Student: The target is a Panacea domain-containing protein from Clostridia: MYKVLDVARYIINYSNKHKQMITNLKLQKILYFVQADFLVNRGEPCFKESIEAWDFGPVVPDVYHEYKKYGSRALPYIKEYIDFRENIWDSKVRSYDENTISIKDREMINEMIDSCSKYSAGALVEITHNQSPWIESYKSGWNNVIENDKIREFFKR

The starting design is a 67-residue minibinder: MKLFVKEILTSQGFVIDWDENTGFPEIIKIDGDTAQVKLKSGYISTRKLEDLTLMDEELQEKYIKKQ

Predicted structure:
């Protein structure tokens, strides 16, 4: 199980390397489908952080806040990042290392990135709006957590 | 007359774009400088007109004919 920001950086950098445009919104949808794929095919979540039901589909708030400074713009390749830790003496600038994600897990994530790259952001919004995990969790004015069990039950069918 | 939306800028700073294969959101009501926009999923969002990018007239006419 990974930190979601490690998965996010992997997705961003893979997308950039393969000349697939990646924005904060599209990143959120890819993370949701990656989590679903892990829940069904690995029996465990890819990341521990919560996915929430927002107006326009599933969002991982920790990732949204990390990249909101880019607004709607394409996210650039990440060469370095600040790794914040509870112990501030361990917080430091780190070089991106794709080996943080295992080779087996990268293959699975790559397939999902490639699949999602063929859809517009609006298409992914419409897809998630029609699926029970979002429908059952969403309430206007709230940011309810989409429970992993709801995700697993829908996607195993 | 039907009016279709190409892009929505959300309050979270997302830009959501649609395409012909997915189908475009429709403005179902305009009230001053705001509009109710209905997505293909049935979700209705109230948006400032300035946050919407409409299909140009020529493209909109083609899209309407295909419906």
């Amino acid at each position: 199980m990974y930190k979601v920001l490690d998965v996010a950086r992997y997705i961003i950098n893979y997308s950039n390397k393969h000349k697939q445009m990646i924005t904060n919104l599209k990143l959120q949808k890819i993370l949701y489908f990656v989590q679903a794929d892990f829940l069904v095919n690995r029996g465990e979540p890819c990341f521990k952080e919560s996915i929430e039901a927002w107006d326009f589909g599933p969002v991982v708030p920790d990732v949204y806040h990390e990249y909101k400074k880019y607004g709607s713009r394409a996210l650039p390749y990440i060469k370095e990042y600040i790794d914040f830790r509870e112990n501030i003496w361990d917080s430091k600038v780190r070089s991106y290392d794709e080996n943080t994600i295992s080779i087996k897990d990268r293959e699975m994530i790559n397939e999902m990135i490639d699949s999602c790259s063929k859809y517009s952001a609006g298409a992914l919004v419409e897809i998630t709006h029609n699926q029970s995990p979002w429908i059952e969790s969403y309430k206007s004015g709230w940011n309810n957590v989409i429970e992993n069990d709801k995700i697993r039950e829908f996607f195993k069918r | 007359m039907k009016l279709f939306v190409k892009e929505i800028l959300t309050s979270q700073g997302f830009v959501i774009d649609w395409d012909e294969n997915t189908g475009f959101p429709e403005i179902i009501k305009i009230d001053g400088d705001t509009a109710q926009v209905k997505l293909k999923s049935g979700y209705i969002s109230t948006r400032k007109l300035e946050d919407l990018t409409l299909m140009d007239e020529e493209l909109q006419e083609k899209y309407i004919k295909k419906q």

Where do they meet?

Tutor: On the target, the site includes hydrophobic Leu25, Phe56, Tyr64 and Val125, along with polar Glu126 and His129. The binder covers it with strands and loops. All structures and binding effects here are model predictions, not experimental findings.

Student: What does replacing binder threonine 22 with serine do?

Tutor: Predicted affinity is essentially unchanged. Thr22, in a loop, rests against target Ala123 and Glu126. Serine lacks its methyl group and keeps only the Ala123 contact, apparently at little cost. The starting sequence remains the working design, against which the next mutant is compared.

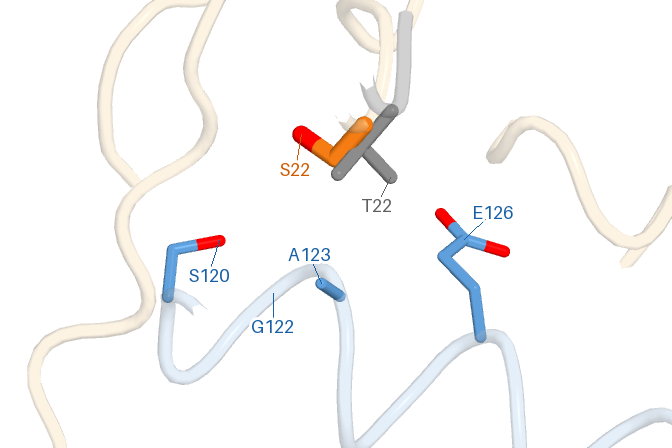
Threonine 22 to serine near target Ala123 and Glu126, with the old side chain gray, the new one orange and target residues blue. Here and below, any dashes link polar atoms that lie close in one sampled model; the text follows the consensus of the predictions, so the two can differ.

Student: And tyrosine 43 to phenylalanine?

Tutor: That is a predicted gain. The ring still lies against target Asp55, Phe56, His129 and Tyr138, and now reaches Trp134 too. Removing the hydroxyl probably lets it settle better among these largely aromatic neighbors. Phe43 joins the working design.

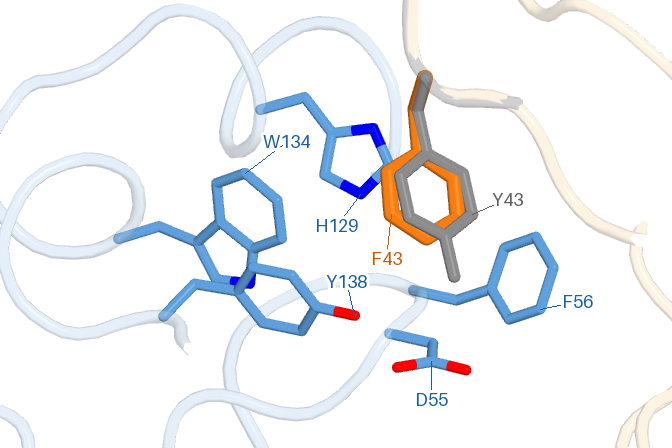
Tyrosine 43 to phenylalanine among target Asp55, Phe56, His129, Trp134 and Tyr138.

Student: What about glutamine 12 to aspartate with serine 45 to threonine?

Tutor: The pair is expected to enhance affinity, and both are kept. Asp12 preserves glutamine's packing on target Trp54 and Tyr64 and its backbone hydrogen bond to Tyr64. Thr45 sits against target Phe56, which serine only grazes, and binder Phe14 picks up target Val59. Threonine's extra methyl may help, but the replacements cannot be credited separately.

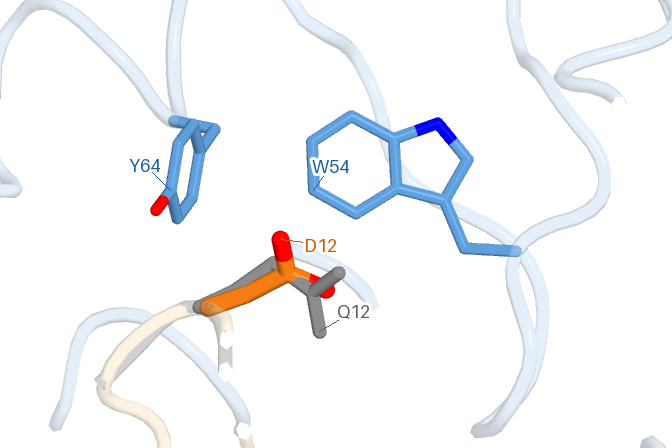
Glutamine 12 to aspartate beside target Trp54 and Tyr64.

Student: Methionine 1 to glutamate with arginine 47 to methionine?

Tutor: This mutant gives a predicted gain and becomes the working design. Neither position holds a steady target contact, before or after. Elsewhere, binder Ile8 gains packing on target Phe56, and binder Lys40 on target Glu126, so the effect may be indirect.

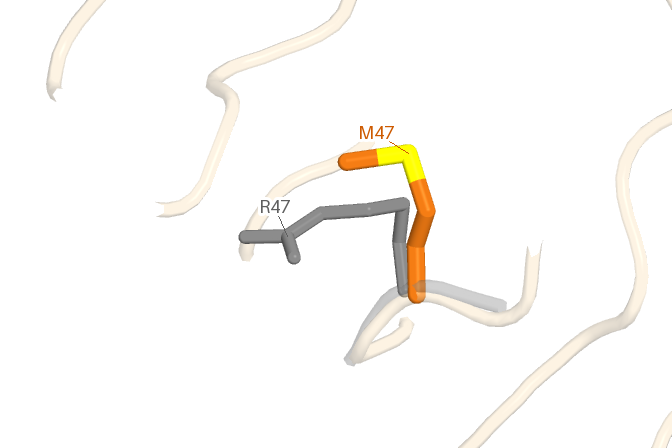
Arginine 47 to methionine, with no target residue close enough to draw.

Student: How does threonine 22 to serine fare in this background?

Tutor: Again there is no appreciable predicted change. Serine keeps target Ala123 and gives up Glu126, while binder Asp19 loses a hydrogen bond to target Ser120. Thr22 stays.

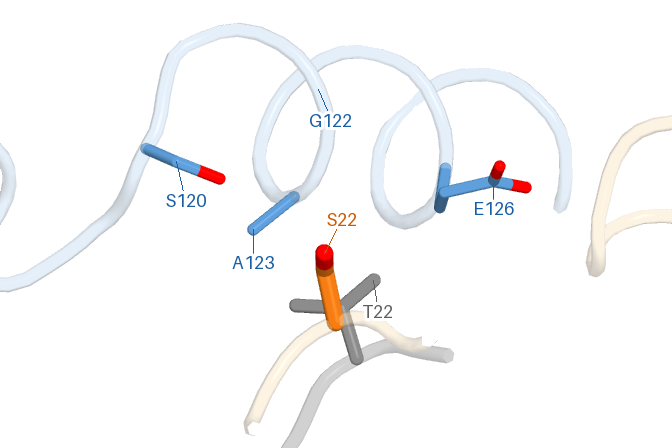
Threonine 22 to serine near target Ser120, Gly122, Ala123 and Glu126.

Student: Lysine 40 to asparagine?

Tutor: It is expected to reduce affinity. The backbone hydrogen bond to target Glu126 survives, but the packing against that residue goes. Lysine's length and positive charge plausibly suit an acidic neighbor better, and it is retained.

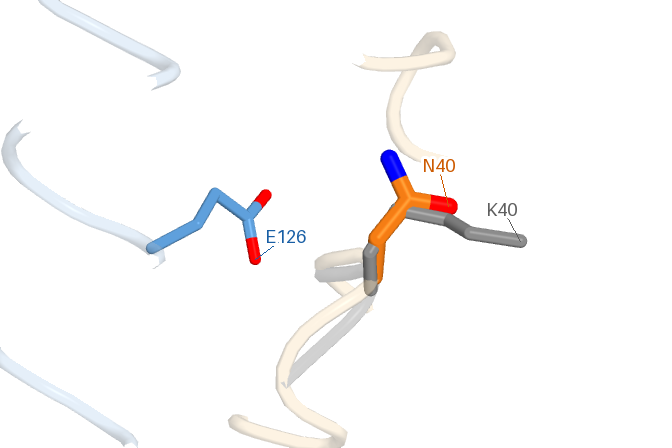
Lysine 40 to asparagine beside target Glu126.

Student: Suppose we change both aspartate 12 and aspartate 17 to glycine.

Tutor: The result is a large predicted loss, so both aspartates stay. Backbone hydrogen bonds persist, from position 12 to target Tyr64 and from position 17 to target Gly122. However, Gly12 has no side chain to lay against target Trp54 and Tyr64, and binder Phe14 loses target Val59. Glycines may also loosen the chain, though either replacement could dominate.

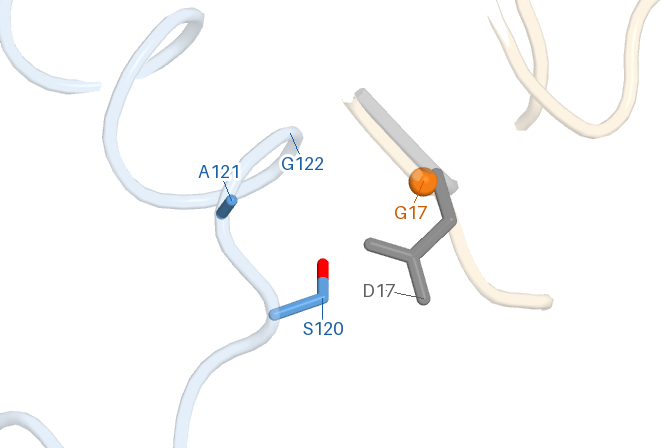
Aspartate 17 to glycine beside target Ser120, Ala121 and Gly122.

Student: Tryptophan 18 to phenylalanine?

Tutor: A predicted loss, and Trp18 stays. Both rings cover target Gly122, but only tryptophan has a ring NH to donate a hydrogen bond to target Glu126. Losing that bond is the likely cost.

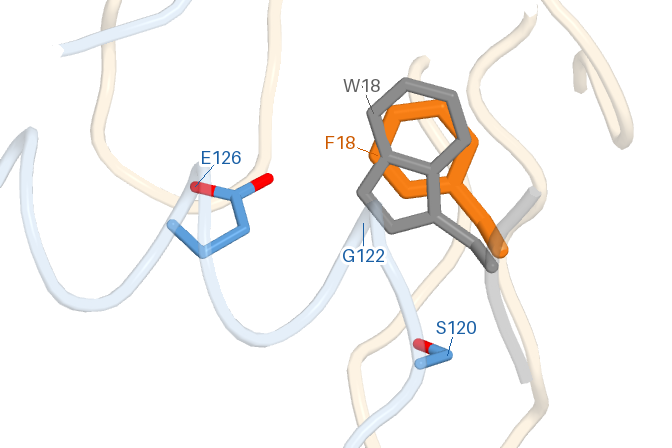
Tryptophan 18 to phenylalanine near target Ser120, Gly122 and Glu126.

Student: What happens with serine 41 to aspartate?

Tutor: It is expected to reduce affinity sharply. The side chain of Ser41 hydrogen-bonds to target Glu126 and His129. Aspartate keeps the His129 bond but puts a negative charge beside Glu126. Repulsion probably disturbs the area, since binder Leu39 also loses target Phe56. Serine is kept.

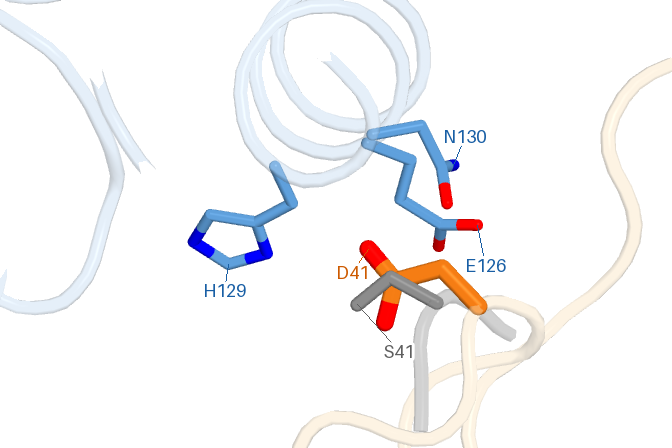
Serine 41 to aspartate near target Glu126, His129 and Asn130.

Student: Phenylalanine 14 to glutamate, together with lysine 38 to arginine?

Tutor: This mutant shows a large predicted loss and is set aside. Phe14 nestles among target Asn24, Leu25, Val59 and Tyr64. Glutamate hydrogen-bonds to Asn24 and still meets Leu25, but abandons the other two. Position 38 has no steady target contact either way, so a charge in this greasy patch is the likelier cause, though it is not isolated.

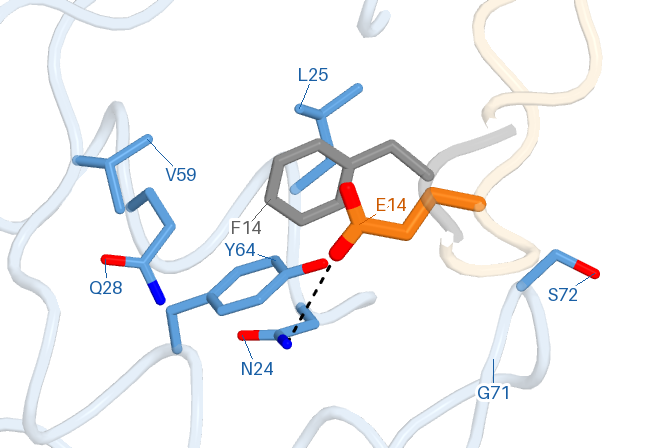
Phenylalanine 14 to glutamate among target residues including Asn24, Leu25, Val59 and Tyr64.

Student: And isoleucine 16 to glutamate?

Tutor: The predicted loss is large. Ile16 fits against target Leu25, Phe56, Ala121 and Val125, whereas the mutant cannot be placed reliably on the target. Burying a carboxylate among those nonpolar groups would be costly. Ile16 remains.

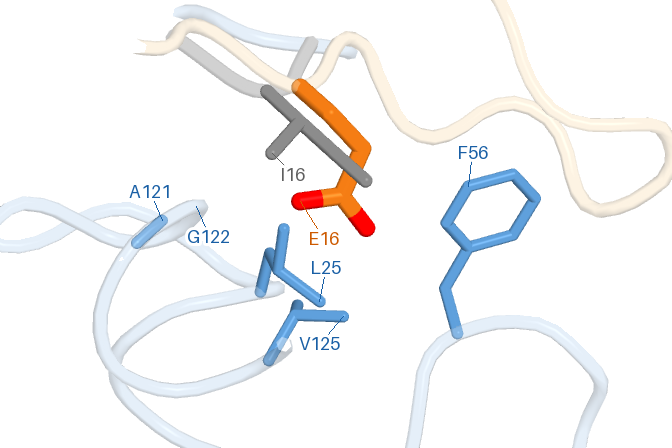
Isoleucine 16 to glutamate among target Leu25, Phe56, Ala121 and Val125.

Student: How about isoleucine 16 to phenylalanine with leucine 39 to glutamate?

Tutor: Together they are expected to reduce affinity greatly, and neither is adopted. There is no trustworthy bound arrangement to inspect. Phenylalanine may crowd isoleucine's pocket, while glutamate puts a negative charge where Leu39 contacts target Phe56 and Glu126. Either could be responsible.

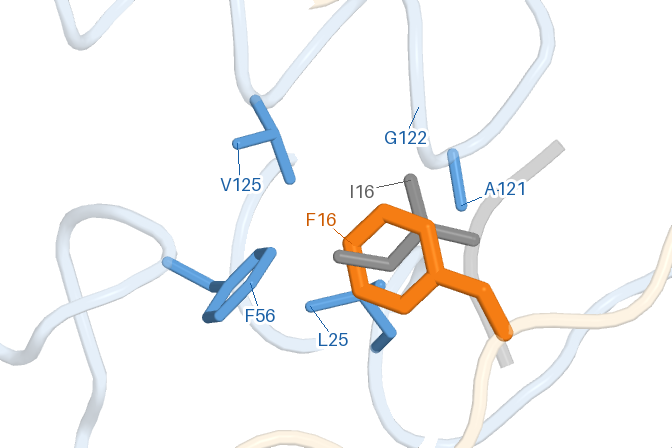
Isoleucine 16 to phenylalanine among target Leu25, Phe56, Ala121 and Val125.

Student: Lysine 40 to arginine with phenylalanine 43 to asparagine?

Tutor: That brings a large predicted loss, with the binder's placement left uncertain. Arginine preserves the positive charge near target Glu126, but small, polar asparagine cannot replace a ring against target Phe56, His129, Trp134 and Tyr138. That makes Asn43 the stronger suspect, without proving it. The working design is unchanged.

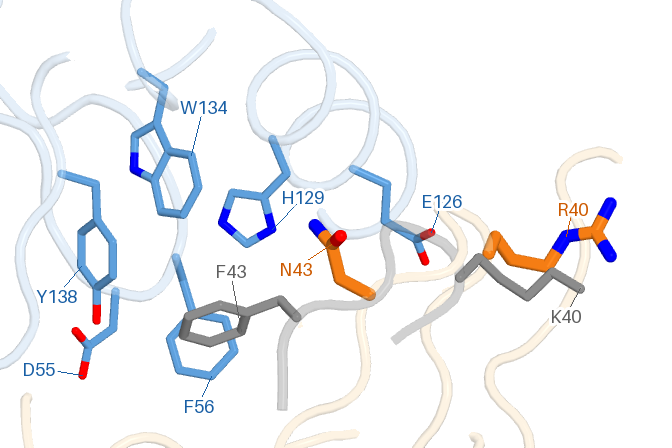
Lysine 40 to arginine and phenylalanine 43 to asparagine near target Phe56, Glu126, His129, Trp134 and Tyr138.

Student: Valine 15 to leucine?

Tutor: It is expected to enhance affinity, and Leu15 enters the working design. Valine leans on target Ser72, while leucine merely brushes target Leu25, Ser72 and Ala121, and binder Ile8 loses target Phe56. These contacts do not explain the gain.

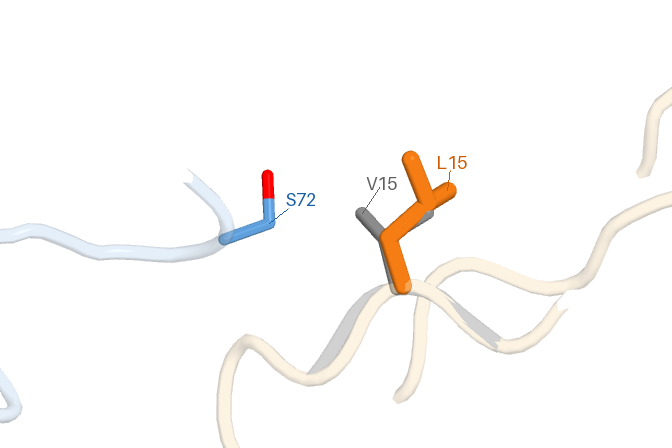
Valine 15 to leucine beside target Ser72.

Student: Isoleucine 16 to leucine with threonine 22 to valine?

Tutor: There is a predicted loss, so neither is carried forward. Leu16 holds target Leu25, Phe56 and Val125 but misses Ala121. Val22 keeps target Ala123 and loses Glu126. Serine at 22 sheds that same contact with little effect, which hints at leucine's different branching, although valine's missing hydroxyl could also matter.

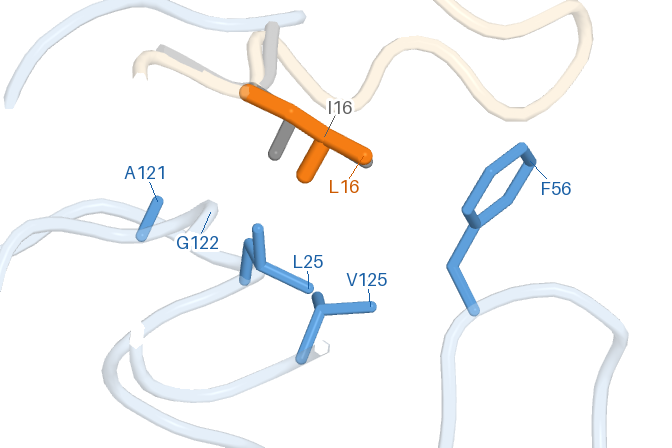
Isoleucine 16 to leucine among target Leu25, Phe56, Ala121 and Val125.

Student: What does tryptophan 18 to glutamine do?

Tutor: It causes a large predicted loss, and no dependable complex emerges. Glutamine could in principle donate a hydrogen bond to target Glu126, but has no ring to cover target Gly122. Taken with the milder loss for phenylalanine, this suggests that both ring and donor count. Trp18 is retained.

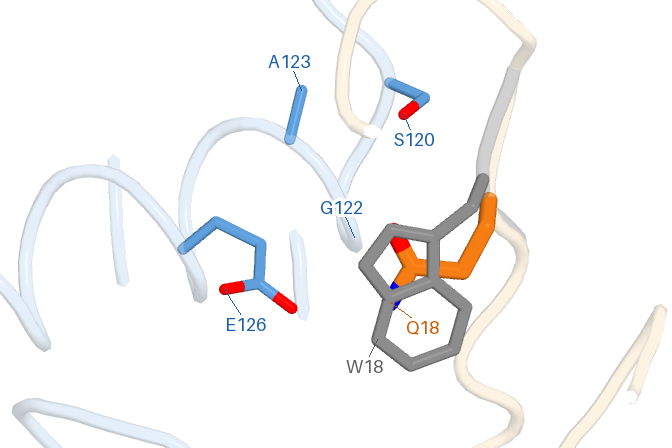
Tryptophan 18 to glutamine near target Ser120, Gly122, Ala123 and Glu126.

Student: And phenylalanine 14 to tyrosine?

Tutor: This replacement is expected to reduce affinity substantially, so Phe14 stays. Tyrosine still contacts target Asn24, Leu25 and Tyr64, but no longer Val59. The pocket seems intolerant of an added polar group, consistent with the Glu14 mutant.

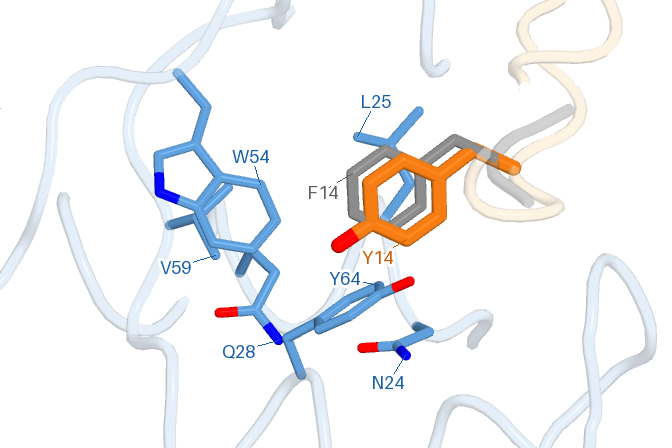
Phenylalanine 14 to tyrosine among target residues including Asn24, Leu25, Val59 and Tyr64.

Student: Which design comes out best overall?

Tutor: The one carrying Glu1, Asp12, Leu15, Phe43, Thr45 and Met47. It shows a large predicted gain over the start, with a confidently modelled interface.

Its sequence is: EKLFVKEILTSDGFLIDWDENTGFPEIIKIDGDTAQVKLKSGFITTMKLEDLTLMDEELQEKYIKKQ

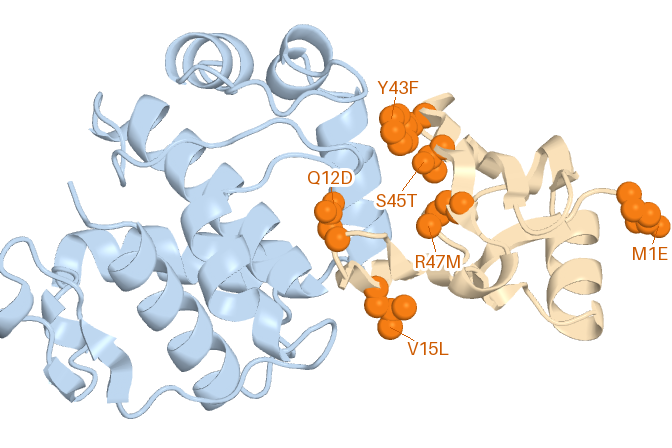
The final complex, with the target pale blue, the binder pale orange and side chains that differ from the start as orange spheres.

Student: So what does this target want from a binder?

Tutor: The predictions favor well-fitted nonpolar side chains: phenylalanine at binder position 14 against target Leu25, Val59 and Tyr64, isoleucine at 16 against target Leu25, Phe56 and Val125, and phenylalanine at 43 beside target Phe56 and Trp134. Binder Leu39 and Thr45 complete the packing around Phe56. Near target Glu126, they favor binder Trp18 and Ser41 as hydrogen-bond donors, with Lys40 alongside. They also prefer leucine to valine at binder position 15, while 22 tolerates serine or threonine.

They argue against hydroxyls on the rings at 14 and 43, charges in the hydrophobic pockets, a smaller side chain at 18, glycines at both 12 and 17, and an acidic residue facing target Glu126.